Designing a minibinder against an ImpD family protein

This site on an ImpD family protein from Pseudomonadota poses a mixed chemical problem. Hydrophobic side chains from a helix, a strand and nearby loops lie among charged and polar ones. A binder has to cover the nonpolar surface while leaving the charges either paired or in water.

Target sequence: MAIDMYLKVEGVTGESKDSNHTGWIDINSFSWGASQPGNMSVGGGGGAGKVNFNDLSVNAKIDKAVTAILKNCASGKHLAKVEVSVAKAGGTQVEYTRITLEDVLVTSVQFVGSEHDDTLGVTYAFQASKVKQQYWEQSASGGKGAETSAGWDIKGNKEA

Starting binder sequence: HPKSARERLIDLLKELLEEFETDPEIFAGQDDEGESEEEQERRRRRNQKLFIRQVREEIEQLEQ

All structures and binding outcomes here are computed predictions, and none is measured in an experiment.

The 64-residue binder meets the target with two helices and the loop between them. Each mutant is compared with the parent sequence, meaning the best design so far, which at first is the starting binder.

1. The changes E19A in helix 1 and I26V and Q30H in the loop give a far poorer predicted binder. In the parent sequence, E19 forms a salt bridge with target K71, I26 rests against the same lysine, and Q30 grazes target S75. The mutant cannot be placed reliably on the target. Weaker support around K71 is a plausible cause, but the three changes cannot be separated.

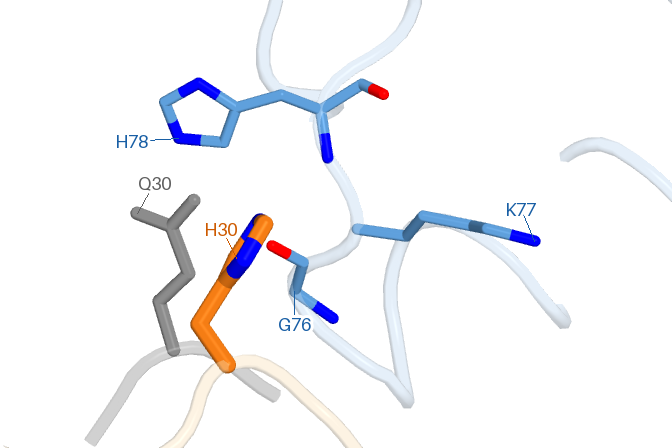
The binder's Q30H change, with the old side chain in gray, the new one in orange, and target G76, K77 and H78 in blue. Throughout, dashed lines are the polar contacts of just the one model drawn; the description keeps to bonds found in a majority of the models.

2. With S4T near the N-terminus, L12M in helix 1 and F51W in helix 2, the mutant is a better predicted binder and becomes the parent sequence. Position 4 has no lasting target contact before or after. M12 lies against target V66 and T67, whereas leucine met K64. W51 covers target L70, C73 and A74 as phenylalanine did, perhaps more fully with its larger ring, though no single change can be credited. Elsewhere, binder L9 gains target F111 and L120, and Q30 gains target H78, while binder Q54 and L62 lose their contacts.

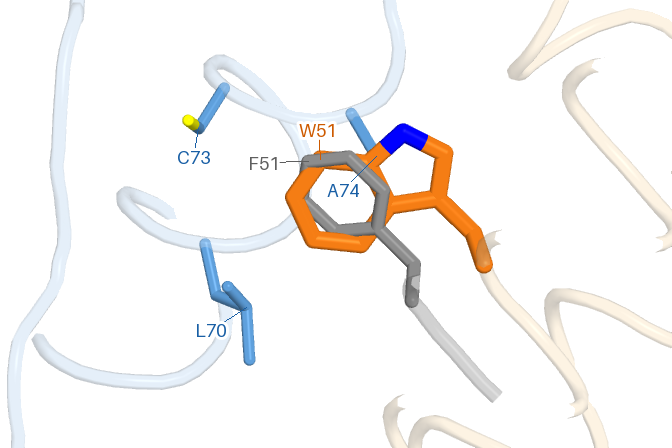
F51W on the binder, beside target L70, C73 and A74.

3. Combining R6N in helix 1 with E58D in helix 2 makes a poorer predicted binder. R6 pairs with target D117, whereas the neutral asparagine only brushes target L120. E58 lies against target F111, which the shorter aspartate hardly reaches. The lost charge pair, the lost packing or both may be responsible.

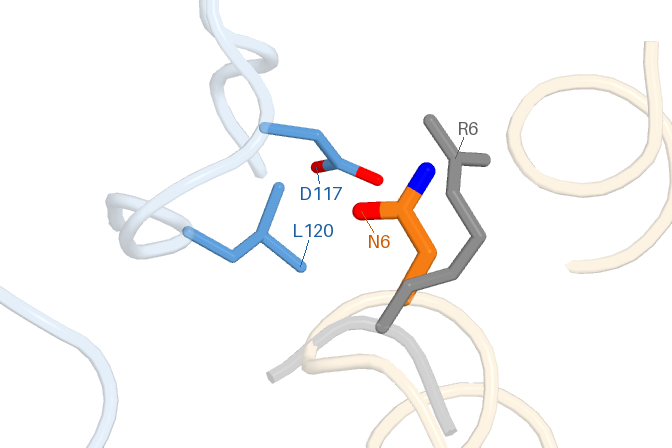
R6N on the binder, with target D117 and L120.

4. The mutant carrying R6F and E19D, both in helix 1, is a far poorer predicted binder. The original residues form salt bridges with target D117 and K71 respectively, and the mutant has no dependable bound arrangement. Phenylalanine cannot supply a positive charge, and aspartate keeps the negative one at a shorter reach, so both pairings may suffer.

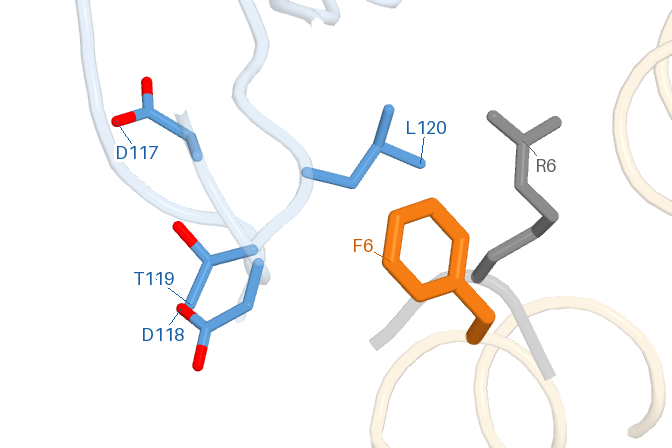
R6F on the binder, near target D117, D118, T119 and L120.

5. W51M, alone in helix 2, yields a poorer predicted binder. Tryptophan covers L70, C73 and A74 on the target helix, but with methionine the binder's placement becomes uncertain. Since both phenylalanine and tryptophan sit on this patch, it probably suits a broad, rigid ring more than a flexible hydrophobic chain.

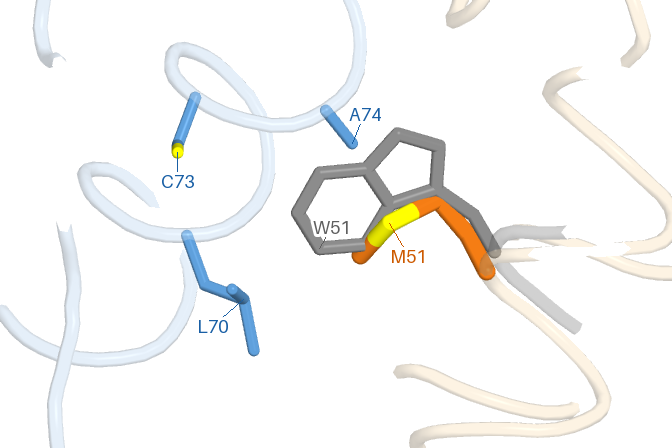
W51M on the binder, with target L70, C73 and A74.

6. K3P near the N-terminus and Q54W in helix 2 produce a better predicted binder, and both are carried forward. Neither residue at position 3 holds a target contact. Q54 has none in the parent sequence either, but W54 reaches target L70 and F111, suggesting that the ring usefully buries nonpolar surface. Binder L13 also gains target F111, R8 pairs with target E15, and M12 trades target V66 for D63, while L16 loses target T67.

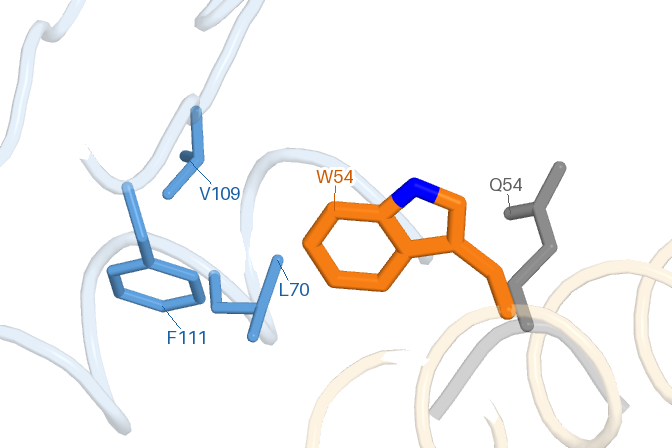
Q54W on the binder, beside target L70, V109 and F111.

7. The helix 1 change R8W gives a far poorer predicted binder. The salt bridge to target E15 gives way to packing against target I62, K64 and V66. Meanwhile, binder M12 loses target D63 and F20 loses target K71. The new packing apparently fails to repay the lost charge pair and the disturbance elsewhere.

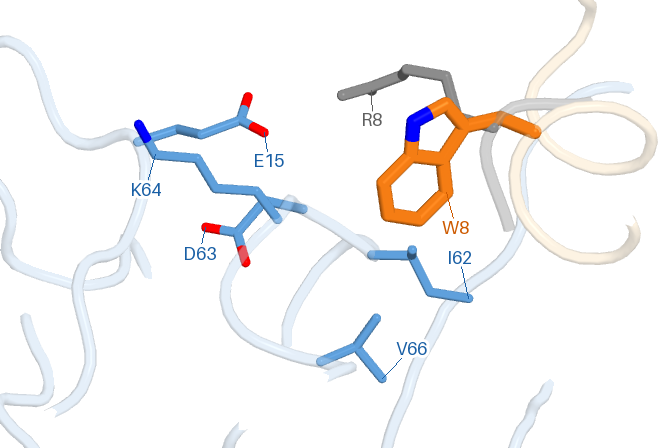
R8W on the binder, with target E15, I62, D63, K64 and V66.

8. With F20V in helix 1, the mutant is a far poorer predicted binder. Phenylalanine lies against target K71 and A74, whereas valine keeps no stable contact and is probably too short to reach them. New contacts elsewhere, including a hydrogen bond from binder Q30 to the backbone of target A74, do not compensate.

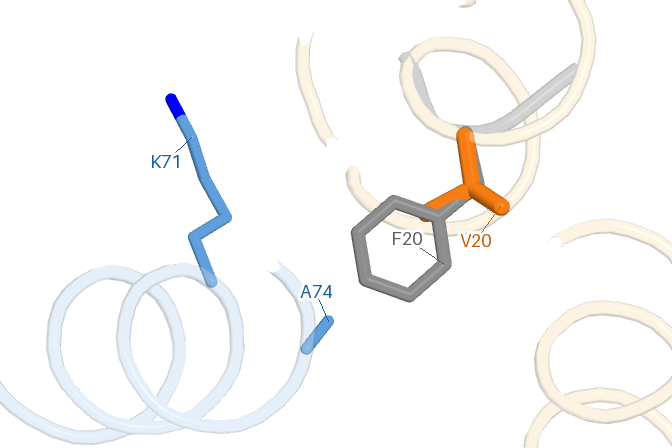
F20V on the binder, near target K71 and A74.

9. A5V in helix 1 and G29L in the loop make a better predicted binder, which becomes the parent sequence. Alanine only skims target I62 and L120, while the larger valine settles against I62. G29 shares a backbone hydrogen bond with target S75, whereas L29 lightly touches target S75 and K77. Its neighbour Q30 gains hydrogen bonds to the target backbone at A74 and S75. The benefit could come from the valine's packing or from the altered loop contacts.

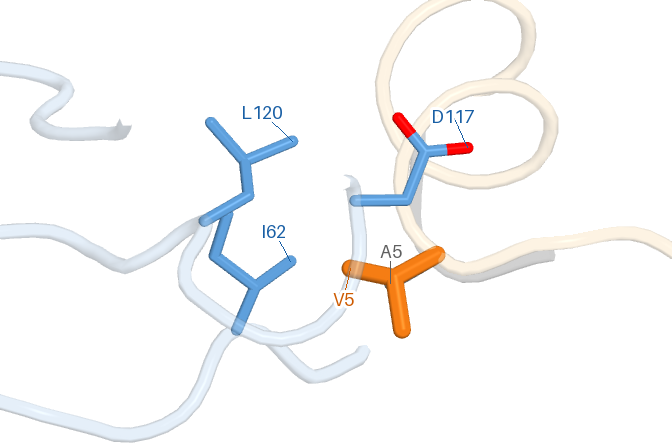
A5V on the binder, with target I62, D117 and L120.

10. Q61R in helix 2 results in a comparable predicted binder, and the parent sequence stays. Neither side chain engages the target consistently, which may be why the added charge matters little.

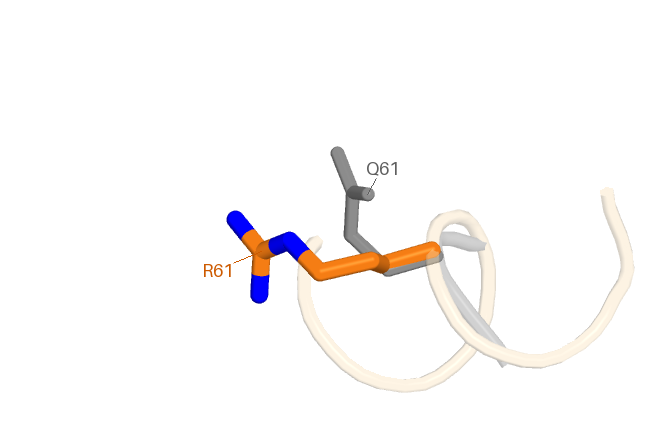
Q61R on the binder, with no target residue close enough to draw.

11. The loop mutant I26K is a poorer predicted binder. Isoleucine rests on target K71 and S75, while lysine merely grazes S75. Binder Q30 loses its hydrogen bonds to the target backbone and M12 loses target K64, although F27 gains target A74. A hydrophobic side chain can lie along the carbon chain of K71, whereas another lysine may be repelled by its charge.

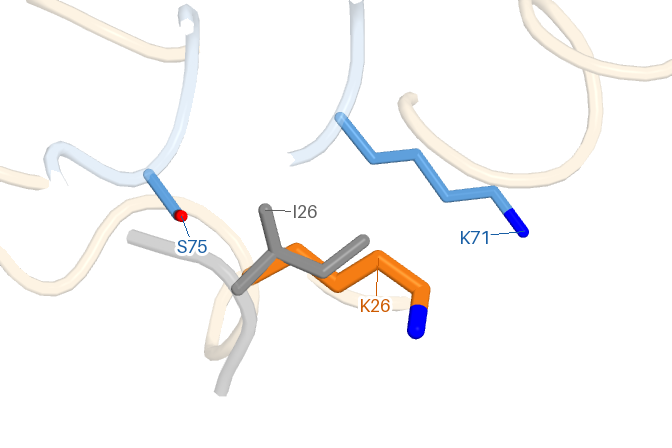
I26K on the binder, beside target K71 and S75.

12. After I52V in helix 2, the mutant is about as good a predicted binder as the parent sequence and is not kept. Neither residue has a persistent target contact, and removing one carbon seems to be tolerated.

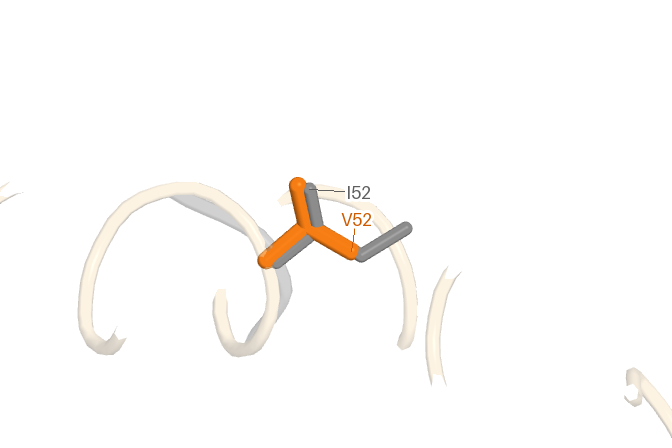
I52V on the binder, with no target residue near enough to show.

13. L50Y in helix 2 gives a better predicted binder and is carried forward. Neither leucine nor tyrosine stays in contact with the target, and binder Q30 loses its packing on target S75 and its hydrogen bonds to the target backbone. The contacts do not explain this improvement.

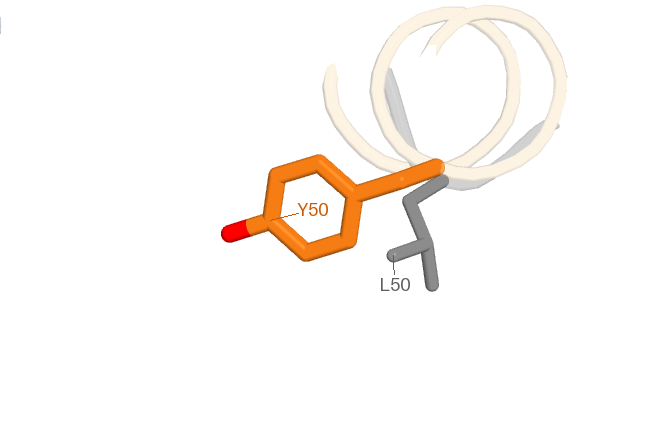
L50Y on the binder, with no target residue in drawing range.

14. The change W54D in helix 2 makes a poorer predicted binder. Aspartate gives up the tryptophan's contacts with target L70 and F111, and binder L13 also loses F111. Binder Q30 regains target S75, but this does not make up the difference. Like glutamine before it, aspartate fails to engage this patch, which supports a preference for a large nonpolar side chain.

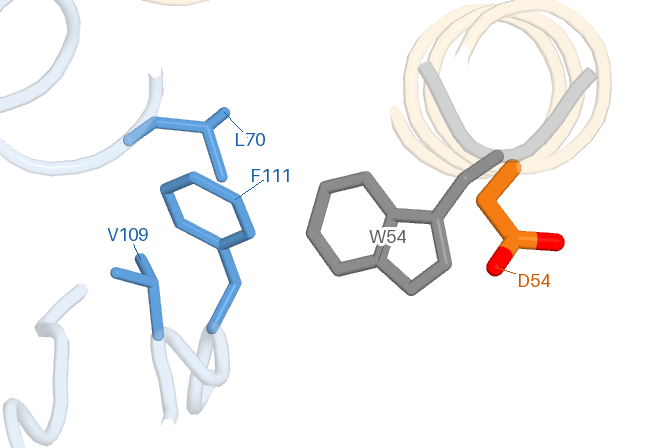
W54D on the binder, with target L70, V109 and F111.

15. L29W in the loop yields a similar predicted binder, so leucine stays. L29 now leans on target K77, and tryptophan contacts both K77 and S75, with binder Q30 also meeting S75. Extra coverage of this polar region brings no evident advantage.

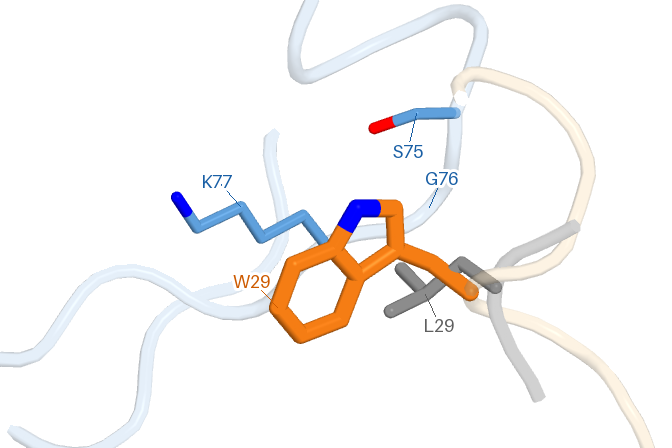
L29W on the binder, near target S75, G76 and K77.

16. The helix 1 mutant L9Y is a far poorer predicted binder. Leucine sits against target I62 and F111. Tyrosine retains these and adds target V66, but binder M12 loses target D63 and L13 loses target F111. The larger ring may crowd its neighbours, or its hydroxyl may be ill suited to the nonpolar surroundings.

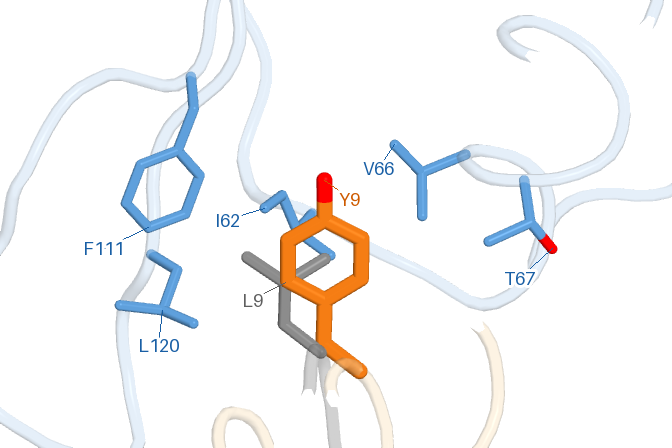
L9Y on the binder, with target I62, V66, T67, F111 and L120.

The best design overall is mutant 13, which carries K3P, S4T, A5V, L12M, G29L, L50Y, F51W and Q54W. It is a far better predicted binder than the starting sequence, and its interface is modelled with confidence.

Final binder sequence: HPPTVRERLIDMLKELLEEFETDPEIFALQDDEGESEEEQERRRRRNQKYWIRWVREEIEQLEQ

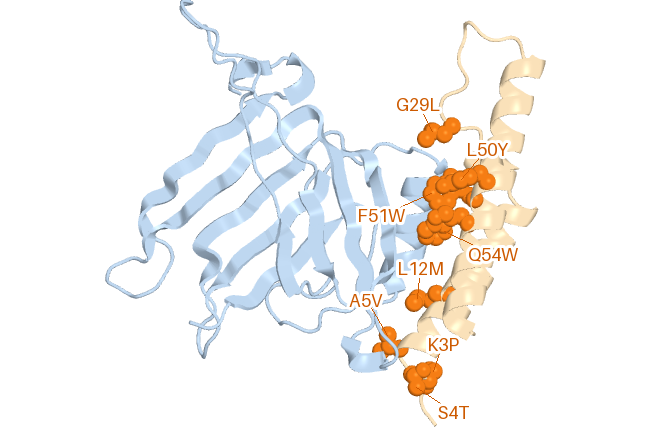
The whole final complex, with the target in pale blue, the binder in pale orange, and side chains that differ from the start as orange spheres.

The predictions favor a hydrophobic centre with aromatic rings at binder positions 20, 51 and 54. F20 covers target K71 and A74, W51 covers target C73 and A74, and W54 spans target L70 and F111. Along helix 1, V5, L9, M12, L13 and L16 supply nonaromatic packing over a surface that includes target I62, T67, L70 and F111. In the loop, hydrophobic I26 suits target K71. Tyrosine is favored over leucine at binder position 50, for reasons that remain unclear.

Around that centre, the predictions favor long, complementary charged side chains: binder R8 for target E15, R6 for target D117, and E19 for target K71. The evidence is most direct for R8, since the other two change only in combination. They disfavor smaller, nonaromatic replacements for the three rings, lysine at position 26, tyrosine at position 9, and trading a salt bridge for hydrophobic bulk.